The surface this binder covers on the toxin CcdB, from Roseobacteraceae, is a patch of hydrophobic side chains drawn from loops, strands and a short helix near the end of the chain, bordered by a loop rich in threonine and serine. The binder is an 82-residue miniprotein that lays two helices across it.

The target sequence, which may be one domain of the protein: MAQYRVYRLQGGELVLDLQTDMIATSTRIVARLVPPEEVGPALKDATPILRVDGRPMLLLTTHMAAVPGAILQDEVQDLSGDSYTILRAVDMVFTGI

The starting design: SKQARIAQKEMNIAYLTRLVQRLYRLLDRYQKKLEEQLKTGKASDPEVRHTAEMIPVTKNLISAFETLHGAVVREYEELVNQ

Modelled complex:
């Protein structure tokens, strides 16, 4: 498991690992990636769009969770090339904008 | 080295402590902002709805980062006791 990797969970959900490599621990901070049609209008203003398997997906930075790293087994994509976009969205939530 | 790993865990604990404190201050700001907004506006106003929606979002962030903080503290204690 590594920061900016996308994992598919056993229930089929996609999550993005947000955990900084500087904080190495068995618990990882993740956020869900969901199809745009599943998100209400209010959330879309706070969530960046990232491409996963050629499909646009919304990163739900408003719904971060701490999960056991052991459930992050099925890596499906590396989004480290989008690190600026991802970090900016995370910062927006922490700053209250 | 074990000493370097201990120092890194201590730095991470201090960082997460400050981050959680900042999130509690953010939560307090949203709660107070909502109280002020409701004195002159309605809950249906878009600005008021945004403030109200950010309260549970901030509480969720606090929960997630308190869980991470607890995990780092536990791993630190295990490392120190080796």
């Amino acid at each position: 498991m590594a920061q900016y990797r996308v994992y598919r969970l056993q229930g089929g959900e996609l999550v993005l690992d947000l955990q900084t490599d500087m904080i190495a621990t068995s618990t990882r901070i993740v956020a869900r990636l969901v199809p745009p049609e599943e998100v209400g209008p209010a959330l879309k203003d706070a969530t960046p769009i990232l491409r996963v398997d050629g499909r646009p997906m919304l990163l739900l930075t408003t719904h971060m969770a701490a999960v056991p790293g052991a459930i992050l087994q099925d890596e499906v994509q590396d989004l480290s090339g989008d690190s600026y976009t991802i970090l900016r969205a995370v910062d927006m939530v922490f700053t209250g904008i | 080295s074990k000493q370097a790993r201990i120092a890194q865990k201590e730095m991470n604990i201090a960082y997460l402590t400050r981050l959680v404190q900042r999130l509690y201050r953010l939560l307090d700001r949203y709660q107070k902002k909502l109280e002020e907004q409701l004195k002159t506006g309605k809950a249906s106003d878009p600005e008021v709805r945004h403030t109200a929606e950010m309260i549970p979002v901030t509480k969720n962030l606090i929960s997630a980062f308190e869980t991470l903080h607890g995990a780092v503290v536990r791993e630190y204690e295990e490392l120190v006791n080796q």

All structures here are computed, and each effect comes from comparing how a predictive model rates the interfaces, with nothing measured.

At the start, the binder's first helix touches target Ile23 and Phe94 and hydrogen bonds to the backbone of target Gly96. Its second helix runs from target Thr62, over Met64 and Ile29, to the loop at Thr25 and Ser26. Each step edits the best design so far and is judged against it.

The first step, A64K, gives a predicted loss. Binder Ala64, on the second helix, rests against target Ala65, and with lysine there the model no longer places the binder reliably. Two alanines meeting suggests a close approach, with little room for a long, charged side chain.

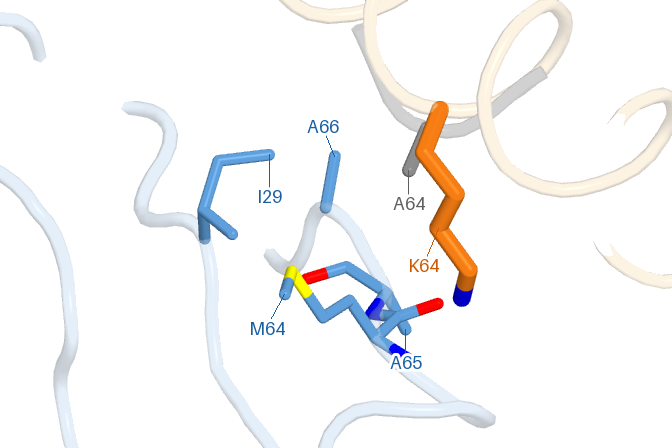
A64K, laid onto the earlier pose, near target Met64, Ala65 and Ala66, with the old side chain gray, the new one orange and target residues blue. Each close-up shows one of several predicted models, with close polar atoms joined by dashes; the discussion ignores those that don't recur across predictions.

N12Y and L61F together are predicted to diminish binding. In the binder, Asn12 lies against target Ile23, while Leu61 fits against target Met64 and Val93. The variant's position is uncertain, so its contacts cannot be read. A rigid ring may crowd the space that leucine fills, but either edit could be responsible.

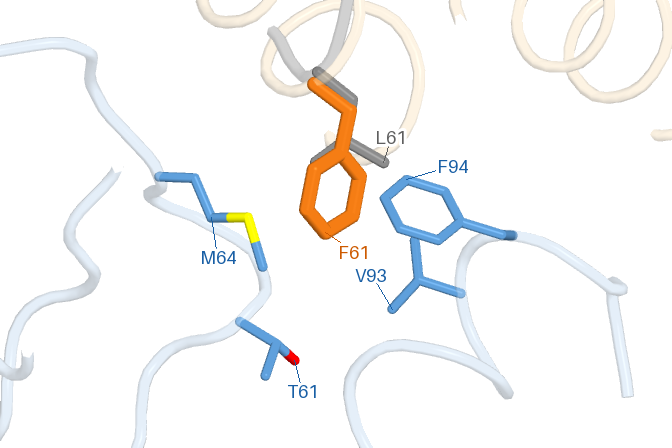
L61F with target Thr61, Met64, Val93 and Phe94.

Next, L19E with F65R brings a large predicted loss. Binder Leu19 and Phe65 reach target Phe94 from different helices, and Phe65 also covers target Ile29 and Met64. No dependable arrangement emerges after the change. Both edits put charge onto a greasy surface, where shedding water would probably cost more than it returns.

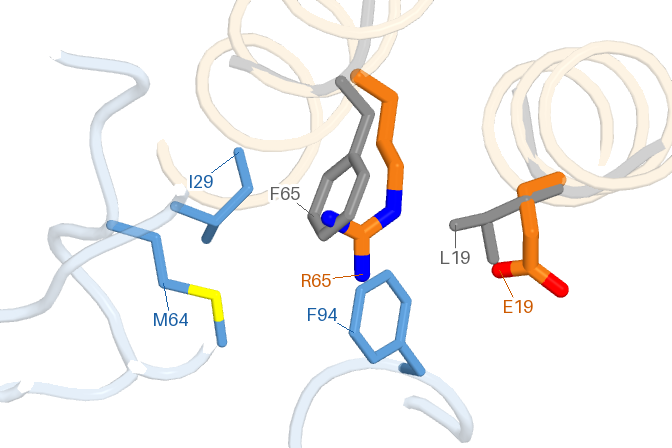
F65R and L19E, laid onto the earlier pose, with target Ile29, Met64 and Phe94.

Pairing Y15D with A71P is predicted to diminish binding sharply. Binder Tyr15 leans on target Ile23, and binder Ala71 only grazes target Thr25 and Thr27. Aspartate gives up the ring's broad surface, while proline lacks the backbone hydrogen that a helix needs and may kink the second one. Either could explain why the docking becomes unclear.

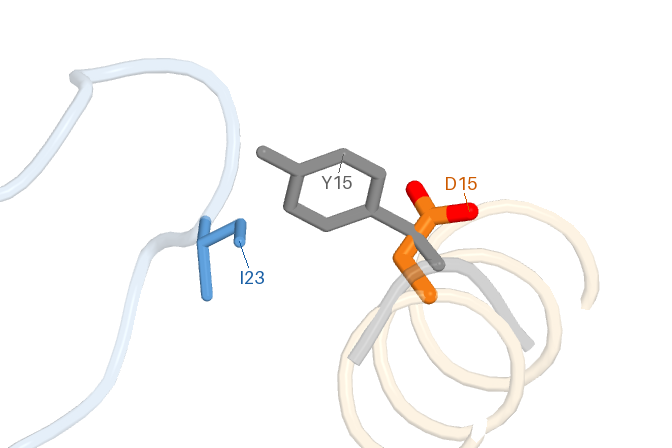
Y15D, laid onto the earlier pose, beside target Ile23.

E75D, made alone, is a predicted loss. Binder Glu75, late in the second helix, hydrogen bonds to target Thr25 and Ser26, including the backbone of Ser26. Aspartate keeps the charge but is one carbon shorter, and the model cannot settle the complex. In this design, at least, the extra reach seems to help hold the loop.

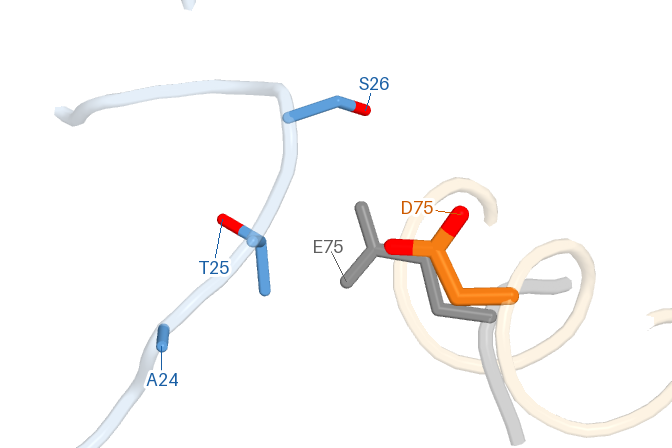
E75D with target Ala24, Thr25 and Ser26.

A predicted loss also follows L19I with V57Q. Binder Leu19 contacts target Phe94, and binder Val57 contacts target Thr62, but the variant has no trustworthy placement. Isoleucine branches closer to the backbone than leucine, and glutamine replaces a compact nonpolar group with a longer polar one. The step cannot separate these effects.

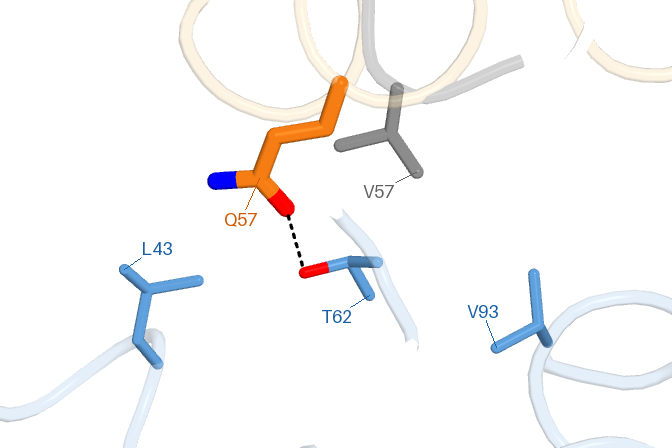
V57Q with target Leu43, Thr62 and Val93.

The combination of E53M and V57N is predicted to diminish binding. Binder Glu53 has no lasting contact with the target, whereas binder Val57 sits against target Thr62. The fit is again unresolved. Two polar replacements for Val57 have now fared poorly, hinting that a nonpolar group suits the site, though each came with another edit.

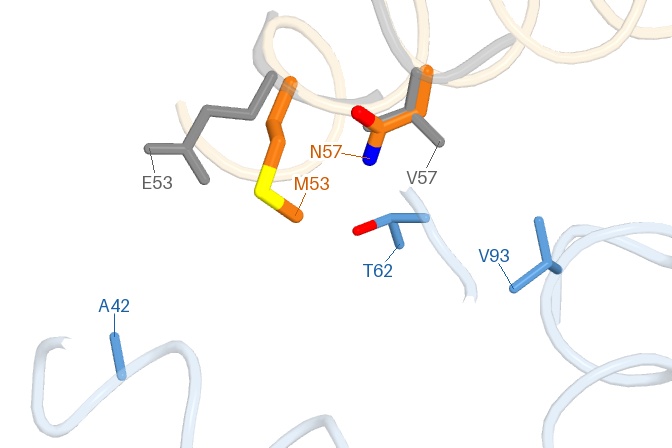
V57N and E53M with target Ala42, Thr62 and Val93.

R22I with L68H produces a large predicted loss, leaving the binder without a clear seat. Binder Arg22 merely brushes target Phe94 and Thr95, but binder Leu68 nestles among target Gln19, Thr27 and Ile29. That makes histidine the likelier cause, perhaps because its flat, stiff ring fits this recess badly.

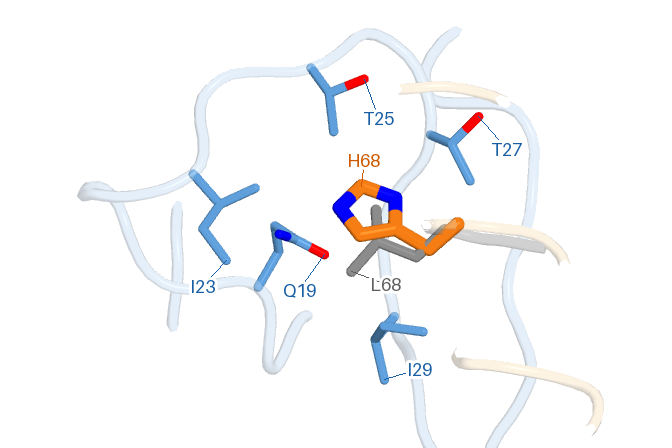
L68H, laid onto the earlier pose, with target Gln19, Ile23, Thr25, Thr27 and Ile29.

Q8L yields a predicted gain and is carried forward. Binder position 8, early in the first helix, makes only glancing contact with target Met22, whether it holds glutamine or leucine. The contacts therefore do not explain the result. Leucine may be a better neighbor for methionine, or may simply steady the helix.

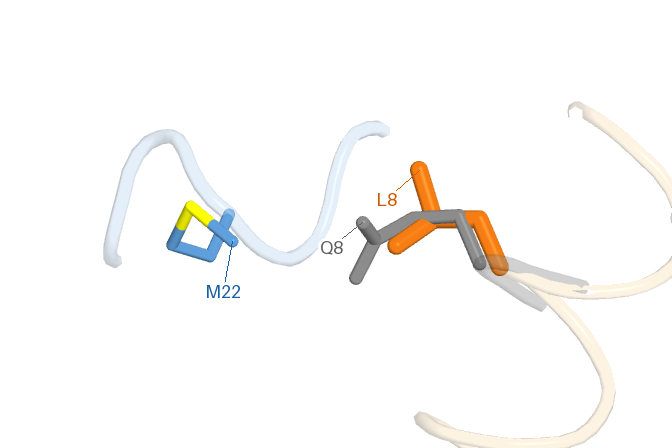
Q8L beside target Met22.

Adding N12F and E36R is predicted to boost binding, and both edits stay. In the best design so far, binder Asn12 touches target Ile23 and hydrogen bonds to the backbone of target Met22. Phenylalanine gives up that bond and spreads across target Thr20, Ile23 and Thr25, while binder Glu75 loses its hydrogen bond to Thr25. Binder position 36 stays clear of the target before and after. The ring's wider coverage is the likely benefit, although it is not tested alone. The earlier setback with the similar tyrosine may reflect its hydroxyl or the accompanying L61F.

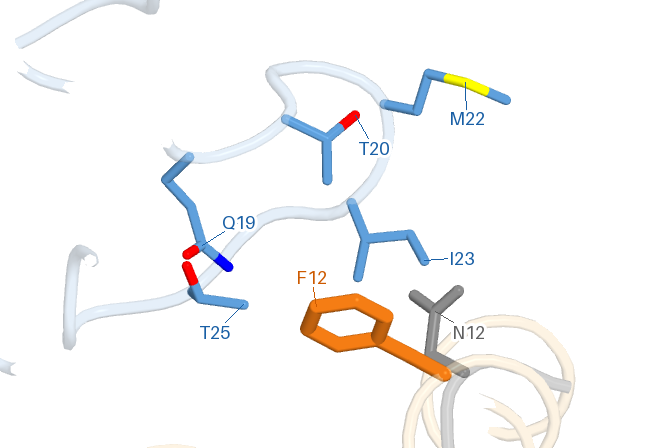
N12F with target Gln19, Thr20, Met22, Ile23 and Thr25.

For L26M with F65Y, the predicted loss is large. Binder Leu26 skims the target from Val93 to Gly96, and binder Phe65 lies among target Ile29, Met64 and Phe94. Tyrosine adds only a hydroxyl, yet the variant cannot be placed with confidence. That group may find neither room nor a partner here, though the methionine could contribute too.

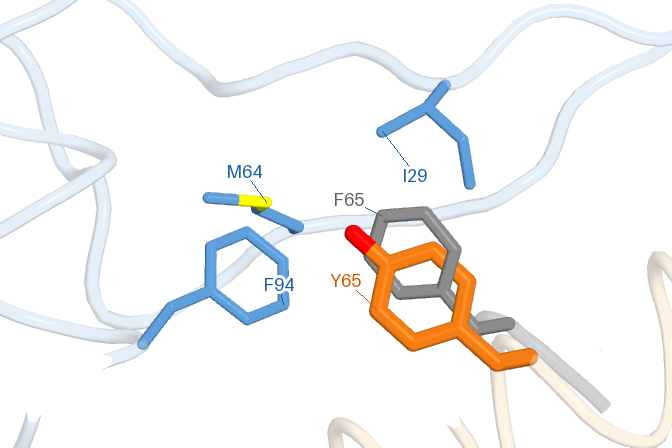
F65Y, laid onto the earlier pose, with target Ile29, Met64 and Phe94.

N60D and F65N are predicted to diminish binding greatly, and the complex becomes ill defined. Binder Asn60 hydrogen bonds to the backbone of target Met64. If it does so as a donor, aspartate cannot take over. Meanwhile, a small polar asparagine at binder position 65 would leave much of target Ile29, Met64 and Phe94 uncovered.

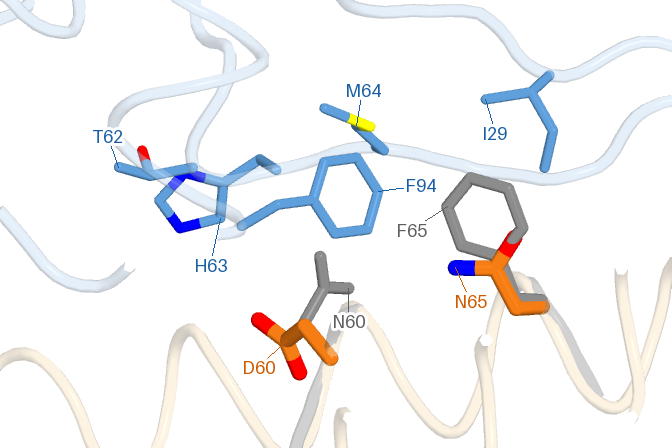
F65N and N60D, laid onto the earlier pose, with target Ile29, Thr62, His63, Met64 and Phe94.

Combining L68A with E75Y leads to a large predicted loss. Alanine withdraws most of the binder side chain that meets target Gln19, Thr27 and Ile29. Tyrosine replaces the binder carboxylate that bonds to the side chain and backbone of target Ser26. Two nearby holds on the target change at once, which may be why no stable docking is found.

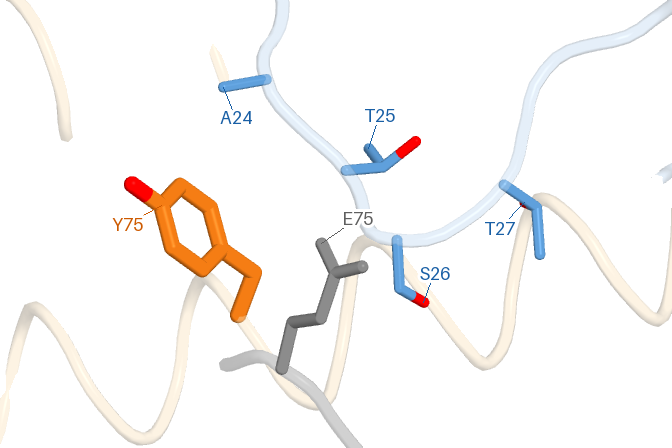
E75Y with target Ala24, Thr25, Ser26 and Thr27.

L26I with F65L comes out as a predicted loss, and here the new contacts can be read. Binder Leu65 only just reaches target Ile29 and Phe94 and misses Met64, all of which phenylalanine covered. Binder Ile26 keeps only a faint touch on target Phe94, and binder Leu61 comes away from target Val93. The pattern suggests that being hydrophobic is not enough at position 65, and that the side chain must also fill the space.

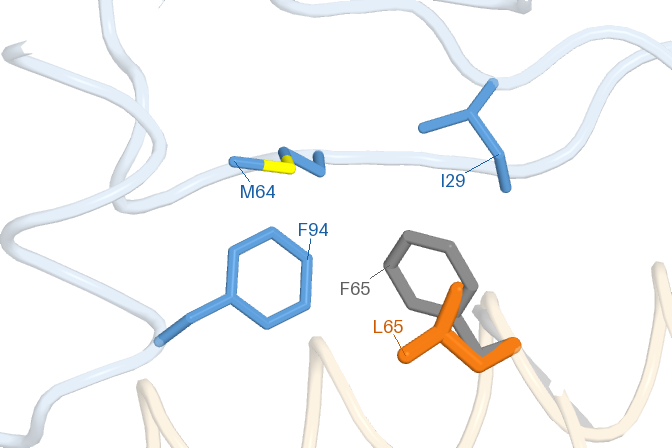
F65L with target Ile29, Met64 and Phe94.

H50Y leaves predicted binding about the same, so it is not kept. Binder His50, on the second helix, lies at the fringe of target Leu43 and Ile97, and tyrosine makes firmer contact with Leu43. An added contact at the rim evidently need not improve the interface as a whole.

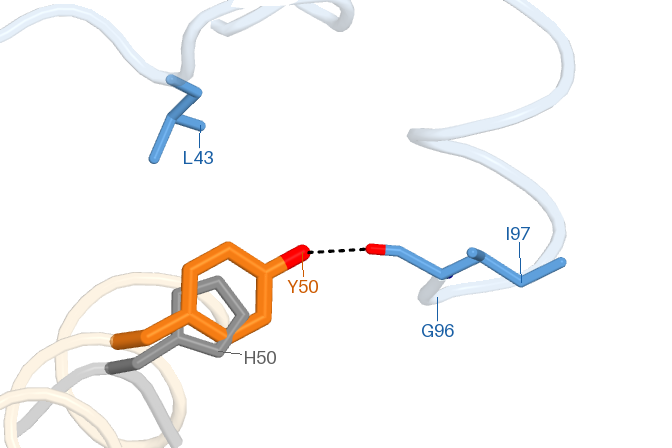
H50Y with target Leu43, Gly96 and Ile97.

The single edit V72M is predicted to diminish binding severely. In the best design so far, binder Val72 has only light contact with target Thr25, yet methionine leaves the binder's position in doubt. So slight a contact does not explain the size of the effect. The longer side chain may push against the target loop or disturb the binder's own packing.

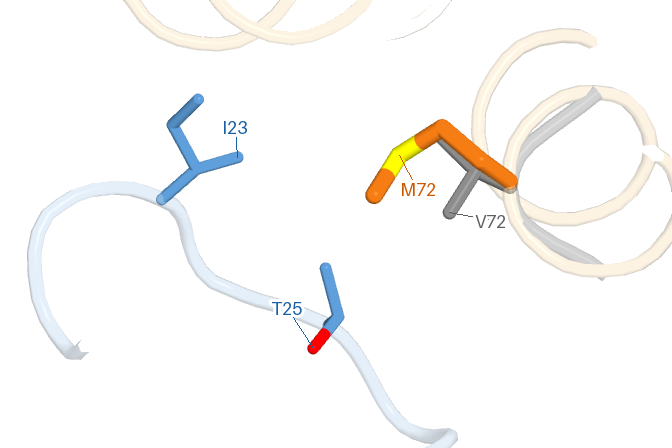
V72M, laid onto the earlier pose, with target Ile23 and Thr25.

With K9M and L68I comes a large predicted loss and no convincing placement. Binder Lys9 hydrogen bonds to the backbone of target Ala24, which methionine's side chain cannot do in the same way. Isoleucine moves the branch of binder Leu68 toward the backbone, possibly spoiling its fit with target Gln19, Thr27 and Ile29. Their shares of the loss are unknown.

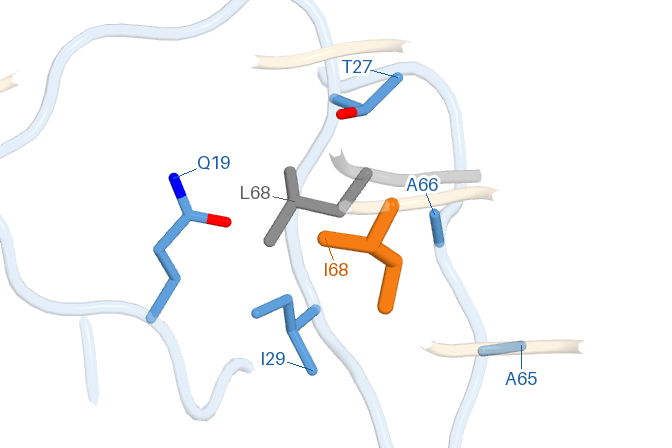
L68I with target Gln19, Thr27, Ile29, Ala65 and Ala66.

T67I with L68Q gives a predicted gain, and both join the best design so far. Binder Ile67 rests on target Ala66, as threonine did. Binder Gln68 keeps leucine's packing against target Thr27 and Ile29 and adds hydrogen bonds to target Gln19 and the backbone of Thr27. Elsewhere, binder Tyr30 and Ala71 stop packing against target Gly96 and Thr27, respectively. The recess around position 68 is partly polar, and a flexible side chain ending in an amide may serve it in a way histidine, alanine and isoleucine cannot. Ile67 may still deserve some of the credit.

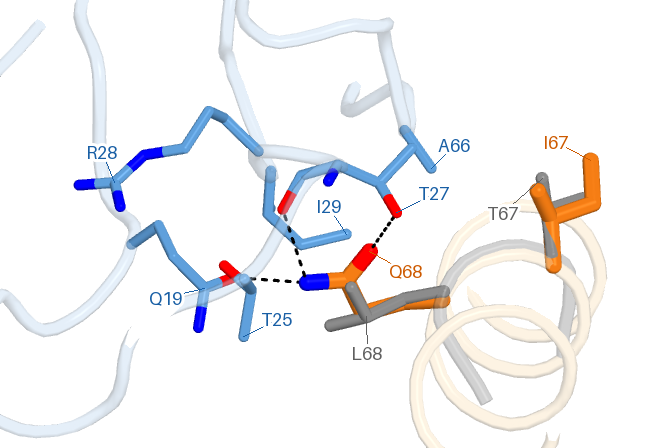
L68Q and T67I with target Gln19, Thr25, Thr27, Arg28, Ile29 and Ala66.

R22K with E75D makes no appreciable difference to predicted binding, and neither is adopted. Binder Lys22, like the arginine, stays at the margin of target Phe94. Binder Asp75 preserves the hydrogen bonds to target Ser26 and packs against that residue instead of Thr25, while binder Ala71 regains contact with target Thr27. E75D alone was a predicted loss in the starting design, so the edits made since, or R22K, may make the shorter reach tolerable.

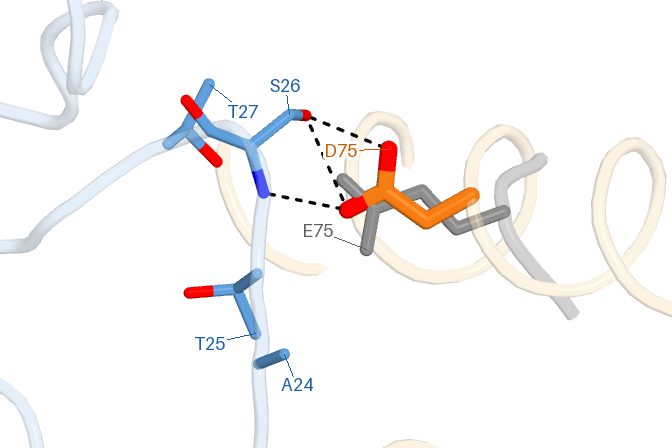
E75D with target Ala24, Thr25, Ser26 and Thr27.

The best design overall carries Q8L, N12F, E36R, T67I and L68Q. It shows a large predicted gain over the start, and its interface is modelled with confidence.

Its sequence: SKQARIALKEMFIAYLTRLVQRLYRLLDRYQKKLERQLKTGKASDPEVRHTAEMIPVTKNLISAFEIQHGAVVREYEELVNQ

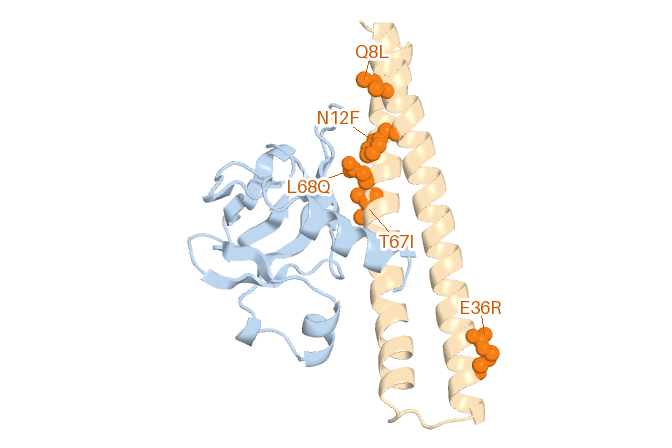
The final complex, with the target pale blue, the binder pale orange and the side chains that differ from the start as orange spheres.

For this target, the predictions favor a closely fitted hydrophobic center. Binder Phe65 covers target Ile29, Met64 and Phe94, supported by binder Leu19 on Phe94, Leu61 on Met64 and Val93, and Leu26 on Thr95 and Gly96. Every variant that replaces Phe65 is a predicted loss, although each carries a second edit. Nearby, they favor compact nonpolar side chains at binder positions 57, 64 and 72. The best design also has phenylalanine at position 12, spread over the target loop around Ile23, isoleucine at 67 against target Ala66, and leucine at 8.

Around that center, the predictions favor polar groups with specific partners: binder Gln68 for target Gln19 and the Thr27 backbone, and an acid at binder position 75 for target Ser26, with glutamate the safer choice. Binder Lys9 and Tyr30 bond to the target backbone at Ala24 and Gly96. The predictions argue against charge or other polar groups in the hydrophobic center, long side chains at positions 64 and 72, and, less certainly, proline within the second helix.